The starting design is an antibody Fv modelled against a DUF2513 domain-containing protein from Herbaspirillum, where it sits across a loop, the flanking strands and a neighbouring helical face.

Target sequence: MKRDKALMGEILKQLASFGTLYGDVEKIQSALPGQVAPEVILHHLRLLYDRGLAAVDMHNFWRVTDQGYDALEAGGDLFSKHDAPPPGHRGIDN

Starting design: VH: QVQLVQSGAEVKKPGASVKVSCKAFGYSFTAYSIHWVRQAPGQGLEWVGWIIPLLGLTRYAQKFQGRVTMTRDTSISTAYMELSRLRSDDTAVYYCARIGGSPGKSGYLYWGQGTMVTVSS VL: DIQMTQSPSSVSASVGDRVTIACQASQSVGNYLNWYQQRPGKAPQLLIYKASSLQSGVPSRFSGSGSGTDFTLTINSLQPEDFATYYCQQDFTDTVTFGGGTKLEIK

Predicted structure:
Amino acid sequence: MKRDKALMGEILKQLASFGTLYGDVEKIQSALPGQVAPEVILHHLRLLYDRGLAAVDMHNFWRVTDQGYDALEAGGDLFSKHDAPPPGHRGIDN
Amino acid sequence: QVQLVQSGAEVKKPGASVKVSCKAFGYSFTAYSIHWVRQAPGQGLEWVGWIIPLLGLTRYAQKFQGRVTMTRDTSISTAYMELSRLRSDDTAVYYCARIGGSPGKSGYLYWGQGTMVTVSS
Amino acid sequence: DIQMTQSPSSVSASVGDRVTIACQASQSVGNYLNWYQQRPGKAPQLLIYKASSLQSGVPSRFSGSGSGTDFTLTINSLQPEDFATYYCQQDFTDTVTFGGGTKLEIK
């Protein structure tokens, strides 16, 4: 399954909007535009975890990490210059 | 409808290992943790550990640390618990269980049918 | 780990009786306390989650109360199907623990 960078950013943004309430896949799904399959959401939650931007507990509650808040506060740039393509390269990762 | 189906009964010698499977149906397998709970004959429930299938993250009860390994295969929606260096007091029914759903709902609502593991010489 | 102590370990009662079962945690678990019923030869069944929330399909004669360290399961007007073993369980920490169980027997 391909990485959708826009979806990663939107999921992280939605998790942050839950405040002190943690999110699960169903809550994330209902907050996203359109009908995103749970498997697609879980794939991108995994990618956010791999970057240290999101965490999960044994109750399957997802939250934004401190690094995740840093990324959102930096205007939503989830990818540093070392980790992301130059400006003008957006959307689907090859 | 959520269902957890476990592998069949096992008879083992002391010192061996056993691997119990738990196949999930009716839900997105990687969306929920799987917990393992055992019960020796005539005894109470004892938590063994959990796995978060999406990430492969695990936590084990201190008593089992170093002897238990929990894994999963997401392609077949199956969780595994392997217990090594078996001894007679590991004789028990081993259950897998999943929580009931949304973040306000903890408790183990869904249980496998249990797998009897007998350890005898 | 958080130790969970159930009392009594067994109780004899008659159909129609009220029974209370206590569960005490070695430290606060907030309201992260669940109750299970287990009939012989069966997997446990969730009765109460989050200390006092009744699981769907569970009869209203079951109720849970308490928070912090002291919790109670109450069964009003016992029915023949209620003779079973009951377990409390905390899931406040990421290391889950169960109480030792309370066997409810017919008098």
């Amino acid at each position: 399954m391909k990485r959708d960078k826009a979806l990663m950013g939107e999921i992280l943004k939605q998790l942050a909007s839950f405040g002190t309430l943690y999110g699960d896949v169903e809550k994330i799904q209902s907050a996203l535009p359109g009908q995103v399959a749970p498997e697609v959401i879980l794939h991108h939650l995994r990618l956010l975890y791999d970057r240290g931007l999101a965490a999960v507990d044994m109750h399957n509650f997802w939250r934004v990490t401190d690094q995740g808040y840093d990324a959102l506060e930096a205007g939503g740039d989830l990818f540093s210059k070392h980790d992301a393509p130059p400006p003008g390269h957006r959307g689907i990762d090859n | 409808q959520v269902q957890l189906v476990q592998s069949g009964a096992e008879v083992k010698k002391p010192g061996a290992s056993v691997k119990v499977s738990c196949k999930a149906f009716g839900y997105s397998f990687t969306a929920y943790s799987i917990h393992w709970v055992r019960q020796a004959p005539g005894q109470g429930l004892e938590w063994v550990g959990w796995i978060i299938p999406l990430l492969g993250l695990t936590r084990y009860a201190q008593k089992f640390q170093g002897r238990v390994t929990m894994t999963r295969d997401t392609s077949i929606s199956t969780a595994y618990m392997e217990l090594s260096r078996l001894r007679s007091d590991d004789t028990a029914v081993y259950y897998c269980a999943r929580i009931g759903g949304s973040p306000g709902k903890s408790g183990y609502l869904y249980w496998g049918q249990g797998t009897m593991v007998t350890v005898s010489s | 780990d958080i130790q969970m102590t159930q009392s009594p370990s067994s109780v004899s009662a008659s159909v129609g009786d009220r029974v209370t079962i206590a569960c005490q945690a070695s430290q606060s678990v907030g309201n992260y306390l669940n109750w299970y019923q287990q009939r012989p030869g069966k997997a446990p069944q969730l009765l109460i989650y989050k200390a006092s929330s009744l699981q769907s399909g569970v009869p209203s004669r079951f109720s849970g109360s308490g928070s912090g360290t002291d919790f109670t399961l109450t069964i009003n007007s016992l029915q023949p199907e209620d003779f079973a073993t009951y377990y409390c369980q905390q899931d406040f920490t990421d290391t889950v623990t169960f109480g030792g169980g309370t066997k409810l027997e017919i008098k």

Structures and binding effects here are all model predictions, and experiments might show something different. Numbering runs sequentially along each chain; binder residues are marked VH or VL, and unmarked residues belong to the target.

In the target's loop, M58 lies against VH H35, VH W50 and VL V96, while H59 meets VH I99 and VL D91. VH S33 hydrogen-bonds to N60 and the backbone of M58, and VH I52 rests on V56. VH L54, VH L55 and VH L57 together cover L42, R46 and Y49 on the helical face.

What happens with VH I52L, in CDR-H2? The design is predicted to bind more weakly, so the start remains the incumbent, the best design so far. Isoleucine lies against V56, but the leucine variant cannot be placed reliably. Since the two side chains are equal in size, the position of the branch may matter.

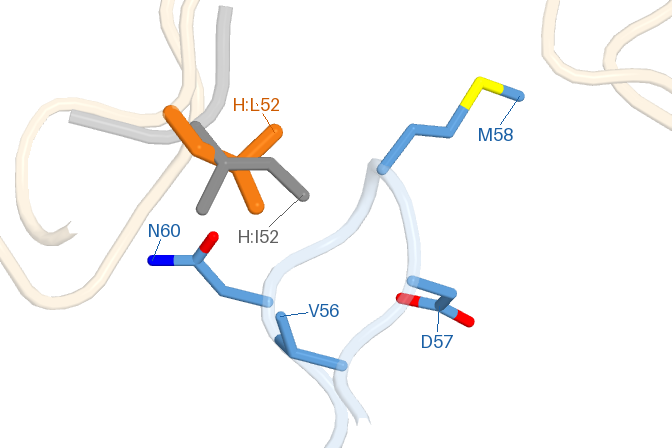
VH I52L near V56, D57, M58 and N60, with the old side chain gray, the new one orange and target residues blue. Each close-up shows one of several predicted models, with close polar atoms joined by dashes; the text counts only contacts that most of the models share.

How does VH S33L in CDR-H1 fare together with VH L55F in CDR-H2? The pair is predicted to impair binding severely and is dropped. Leucine lacks the hydroxyl that serine offers the M58 backbone, and phenylalanine puts a rigid ring where leucine meets R46 and Y49. Either could be costly, but the model settles on no dependable arrangement, and their effects cannot be separated.

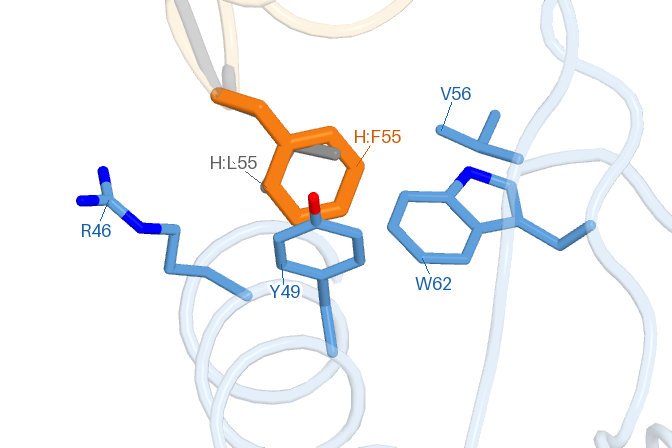
VH L55F laid onto the earlier design's pose, with R46, Y49, V56 and W62.

What does a negative charge in CDR-H1 do, as in VH T30D? The modelled interaction gets stronger, and this design becomes the incumbent. Threonine and aspartate both merely graze L42, so the direct contacts do not explain the gain.

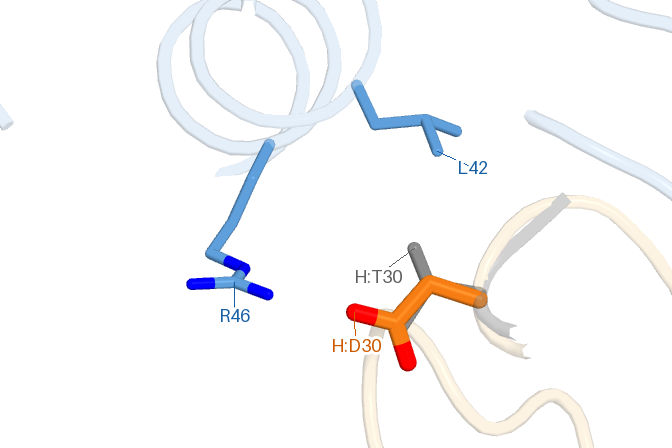
VH T30D beside L42 and R46.

Suppose VH H35Q in CDR-H1 is paired with VH L54W in CDR-H2: what follows? By the model, the design is far less likely to bind, and neither mutation is kept. The histidine borders M58, while the leucine nestles among L42, R46 and W62. Tryptophan may be too bulky there, and glutamine may cover methionine less well than a ring does, but no trustworthy pose is available to check either idea.

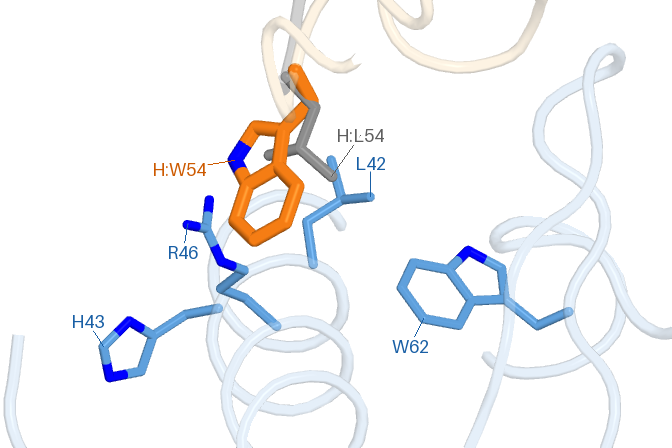
VH L54W with L42, H43, R46 and W62.

How does binding respond to a smaller ring in CDR-H1, VH Y32H? This mutation is predicted to be beneficial and joins VH T30D in the incumbent. Beforehand, the tyrosine hydrogen-bonds to E26 and leans on N60; histidine only brushes N60, and VH L57 also eases off Y49. The contacts give no clear reason for the gain, though they suggest that the tyrosine's interactions are dispensable.

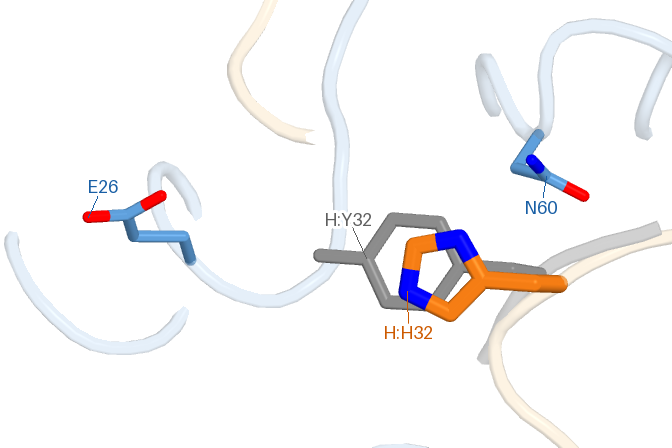
VH Y32H near E26 and N60.

What comes of combining VH I52V with VH G104W, in CDR-H3? The modelled interaction gets much weaker, so the incumbent stands. Valine, one carbon shorter than isoleucine, only skims V56, D57 and N60, and tryptophan just reaches K27 where glycine had no lasting partner. VH A31 and VH H35 gain hydrogen bonds and VH L57 returns to Y49, but VL Y32 loses the contact it has with H59 in the incumbent. Looser packing or the loss of glycine's flexibility could outweigh those additions.

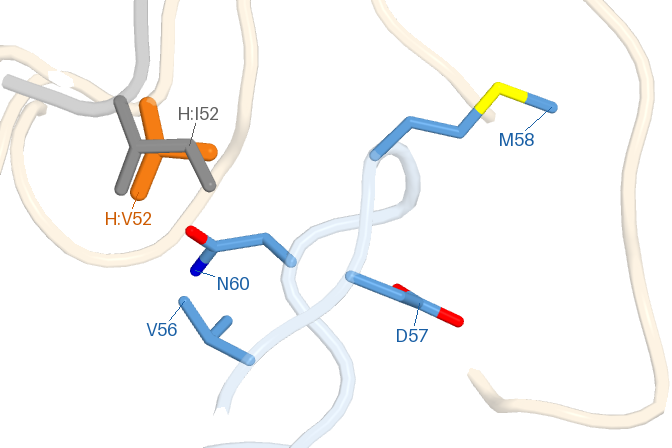
VH I52V with V56, D57, M58 and N60.

And what of two conservative mutations, VH L57M in CDR-H2 and VL D91E in CDR-L3? Together they are predicted to be strongly deleterious, and both are discarded. Methionine settles against Y49, which leucine hardly reaches. Glutamate still lies against H59 and hydrogen-bonds to it, but the bond from the binder's backbone is gone. VH L55 also leaves R46, and VL Y32 leaves H59, suggesting that one or both longer side chains disturb the wider fit.

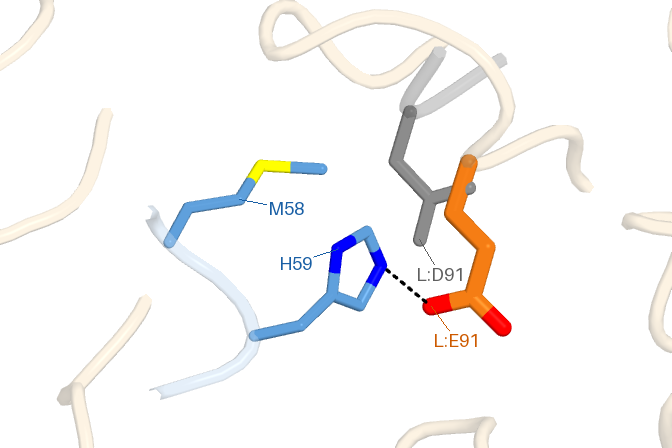
VL D91E beside M58 and H59.

Does anything change with VH S28T in CDR-H1 plus VL T93G in CDR-L3? The design is predicted to bind more tightly, and both mutations pass into the incumbent. Threonine's extra methyl group extends a light touch on L42 to P38 as well, while the VL position stays at the fringe of M58. Added nonpolar contact or a more pliable loop might help, but neither mutation is tested alone.

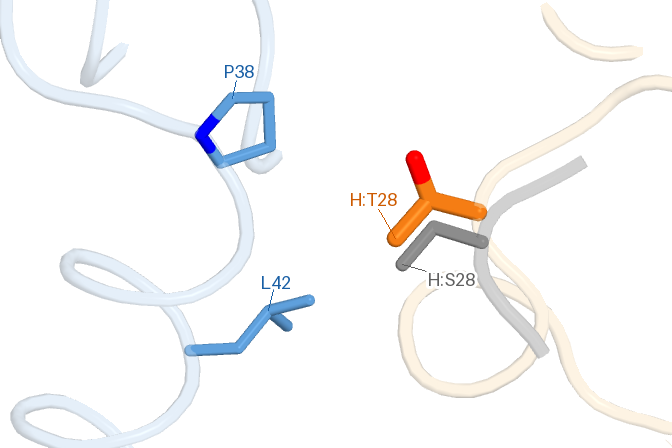
VH S28T near P38 and L42.

How does VH I52L behave in this updated background? It is again predicted to impair binding, and isoleucine stays. This time leucine can be placed, and it rests on V56 as isoleucine does. Keeping the same partner is apparently not enough; isoleucine's branch next to the backbone may give the better fit.

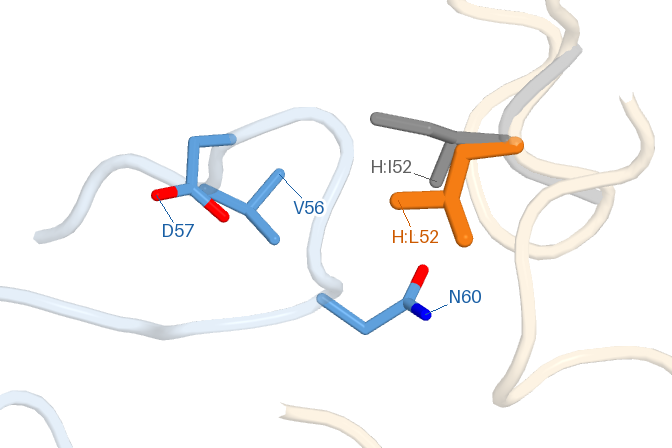
VH I52L with V56, D57 and N60.

What if CDR-H3 acquires a side chain through VH G101T? The mutation is predicted to be neutral and is not adopted. Glycine has no consistent target contact, and threonine makes only a glancing one with E26. VL D91 gains a hydrogen bond to H59, without evident benefit.

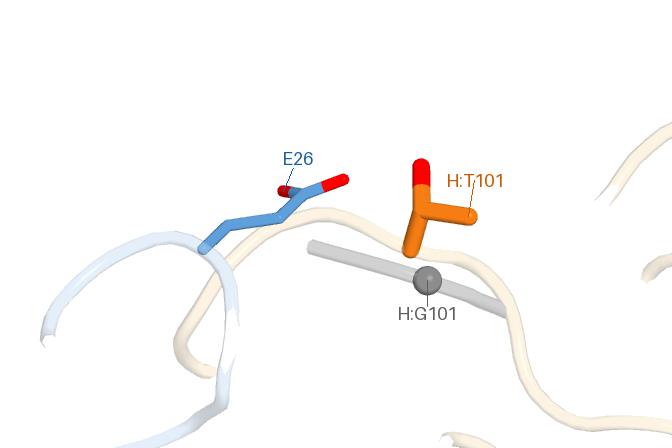
VH G101T near E26.

What does reversing a charge with VH D30K do? Predicted binding is about the same, and the incumbent keeps aspartate. Where aspartate grazes L42, lysine forms a salt bridge with E39, and VL D91 again adds a hydrogen bond to H59. Since opposite charges fare alike, the earlier gain at this position is unlikely to reflect a need for negative charge.

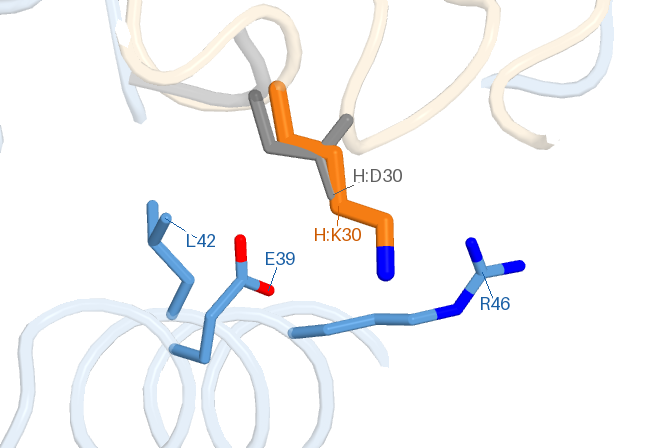
VH D30K with E39, L42 and R46.

How does the design take VL F92L, in CDR-L3? The modelled interaction is essentially unchanged, so phenylalanine remains. Both side chains make only faint contact with M58, which suggests that the aromatic ring contributes little to the interface.

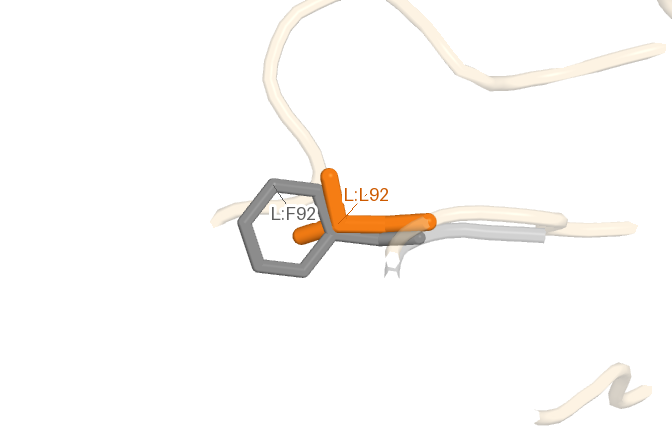
VL F92L, with no target residue close enough to be drawn.

What is the effect of VL D91K, one position earlier in that loop? The design is predicted to bind far more weakly and is set aside. Lysine lies along M58 and H59, but the backbone hydrogen bond to H59 disappears, as does the contact between VL Y32 and H59. The design containing VL D91E shares both losses, so aspartate's short length may matter in addition to any role of its charge.

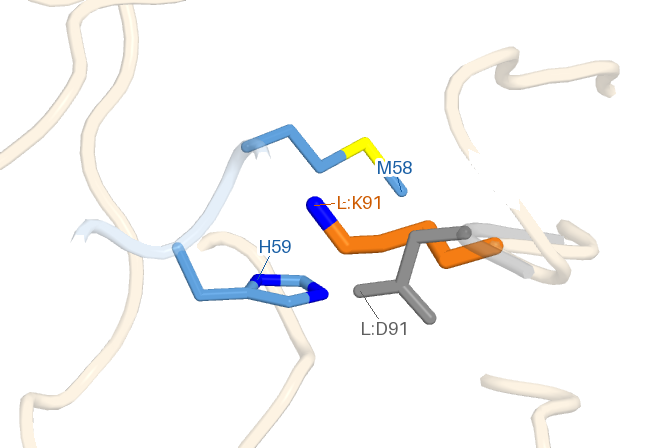
VL D91K beside M58 and H59.

Where does an aromatic ring in CDR-H2, VH L57F, lead? The model makes this design less likely to bind, and leucine is retained. Phenylalanine presses against Y49, which the incumbent's leucine scarcely meets. That closer contact does not explain the decline, but it shows that covering more of a target residue need not pay off.

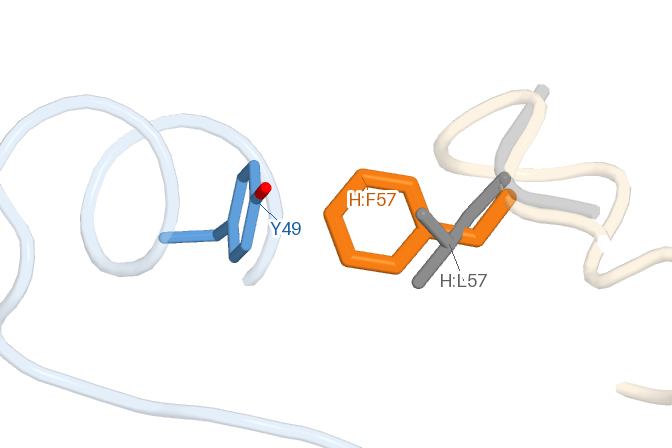
VH L57F next to Y49.

What happens when VH I52L is joined by VH L55E? The combination is predicted to be highly deleterious, leaving the incumbent in place. The original residues cover V56, R46 and Y49, whereas the variant has no reliable pose. Glutamate could in principle pair with R46, but it gives up leucine's nonpolar surface and is costly to bury. VH I52L is already unfavorable alone, and the larger drop suggests that glutamate adds its own penalty.

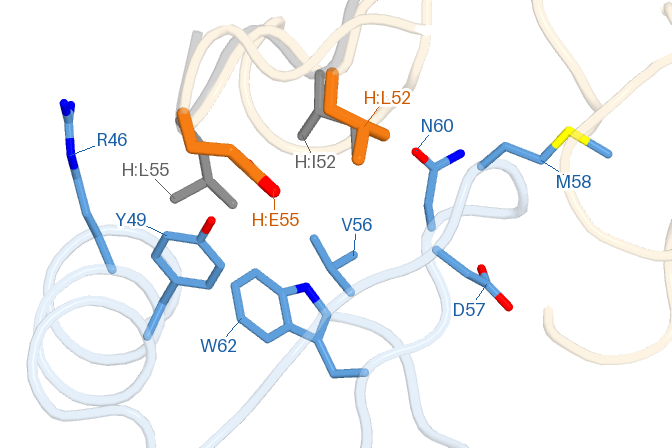
VH L55E and VH I52L with R46, Y49, V56, D57, M58, N60 and W62.

The best design of the series carries VH S28T, VH T30D, VH Y32H and VL T93G. It is predicted to bind far more tightly than the start, and its interface is modelled with confidence.

Final design: VH: QVQLVQSGAEVKKPGASVKVSCKAFGYTFDAHSIHWVRQAPGQGLEWVGWIIPLLGLTRYAQKFQGRVTMTRDTSISTAYMELSRLRSDDTAVYYCARIGGSPGKSGYLYWGQGTMVTVSS VL: DIQMTQSPSSVSASVGDRVTIACQASQSVGNYLNWYQQRPGKAPQLLIYKASSLQSGVPSRFSGSGSGTDFTLTINSLQPEDFATYYCQQDFGDTVTFGGGTKLEIK

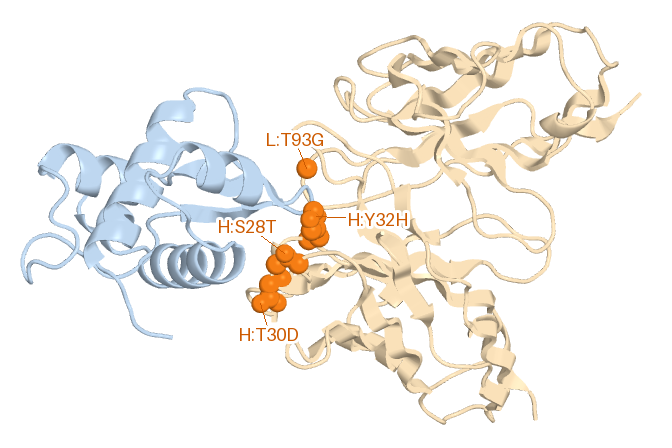
The whole final complex, with the target pale blue, the binder pale orange and side chains that differ from the start as orange spheres.

For this target, the predictions favor a close hold on the loop bearing M58 and H59. Rings and nonpolar side chains at VH H35, VH W50 and VL V96 surround M58, while the small, polar VH S33 bonds to its backbone and to N60. H59 is held by the aliphatic VH I99, the aromatic VL Y32 and the short VL D91 with its backbone hydrogen bond. Alongside, the model favors aliphatic side chains of modest size: VH I52 on V56, VH A31 on L42, VH L54 among L42, R46 and W62, and VH L55 across R46 and Y49.

The predictions argue against reshaping VH I52, lengthening VL D91 or putting phenylalanine in place of VH L57. Added bulk at VH S33, VH L54 or VH L55, or an acid at VH L55, also looks risky, although that evidence comes from paired mutations. The predicted gains come from modest changes at the rim, in CDR-H1 and possibly CDR-L3, that leave the central side chains as they are.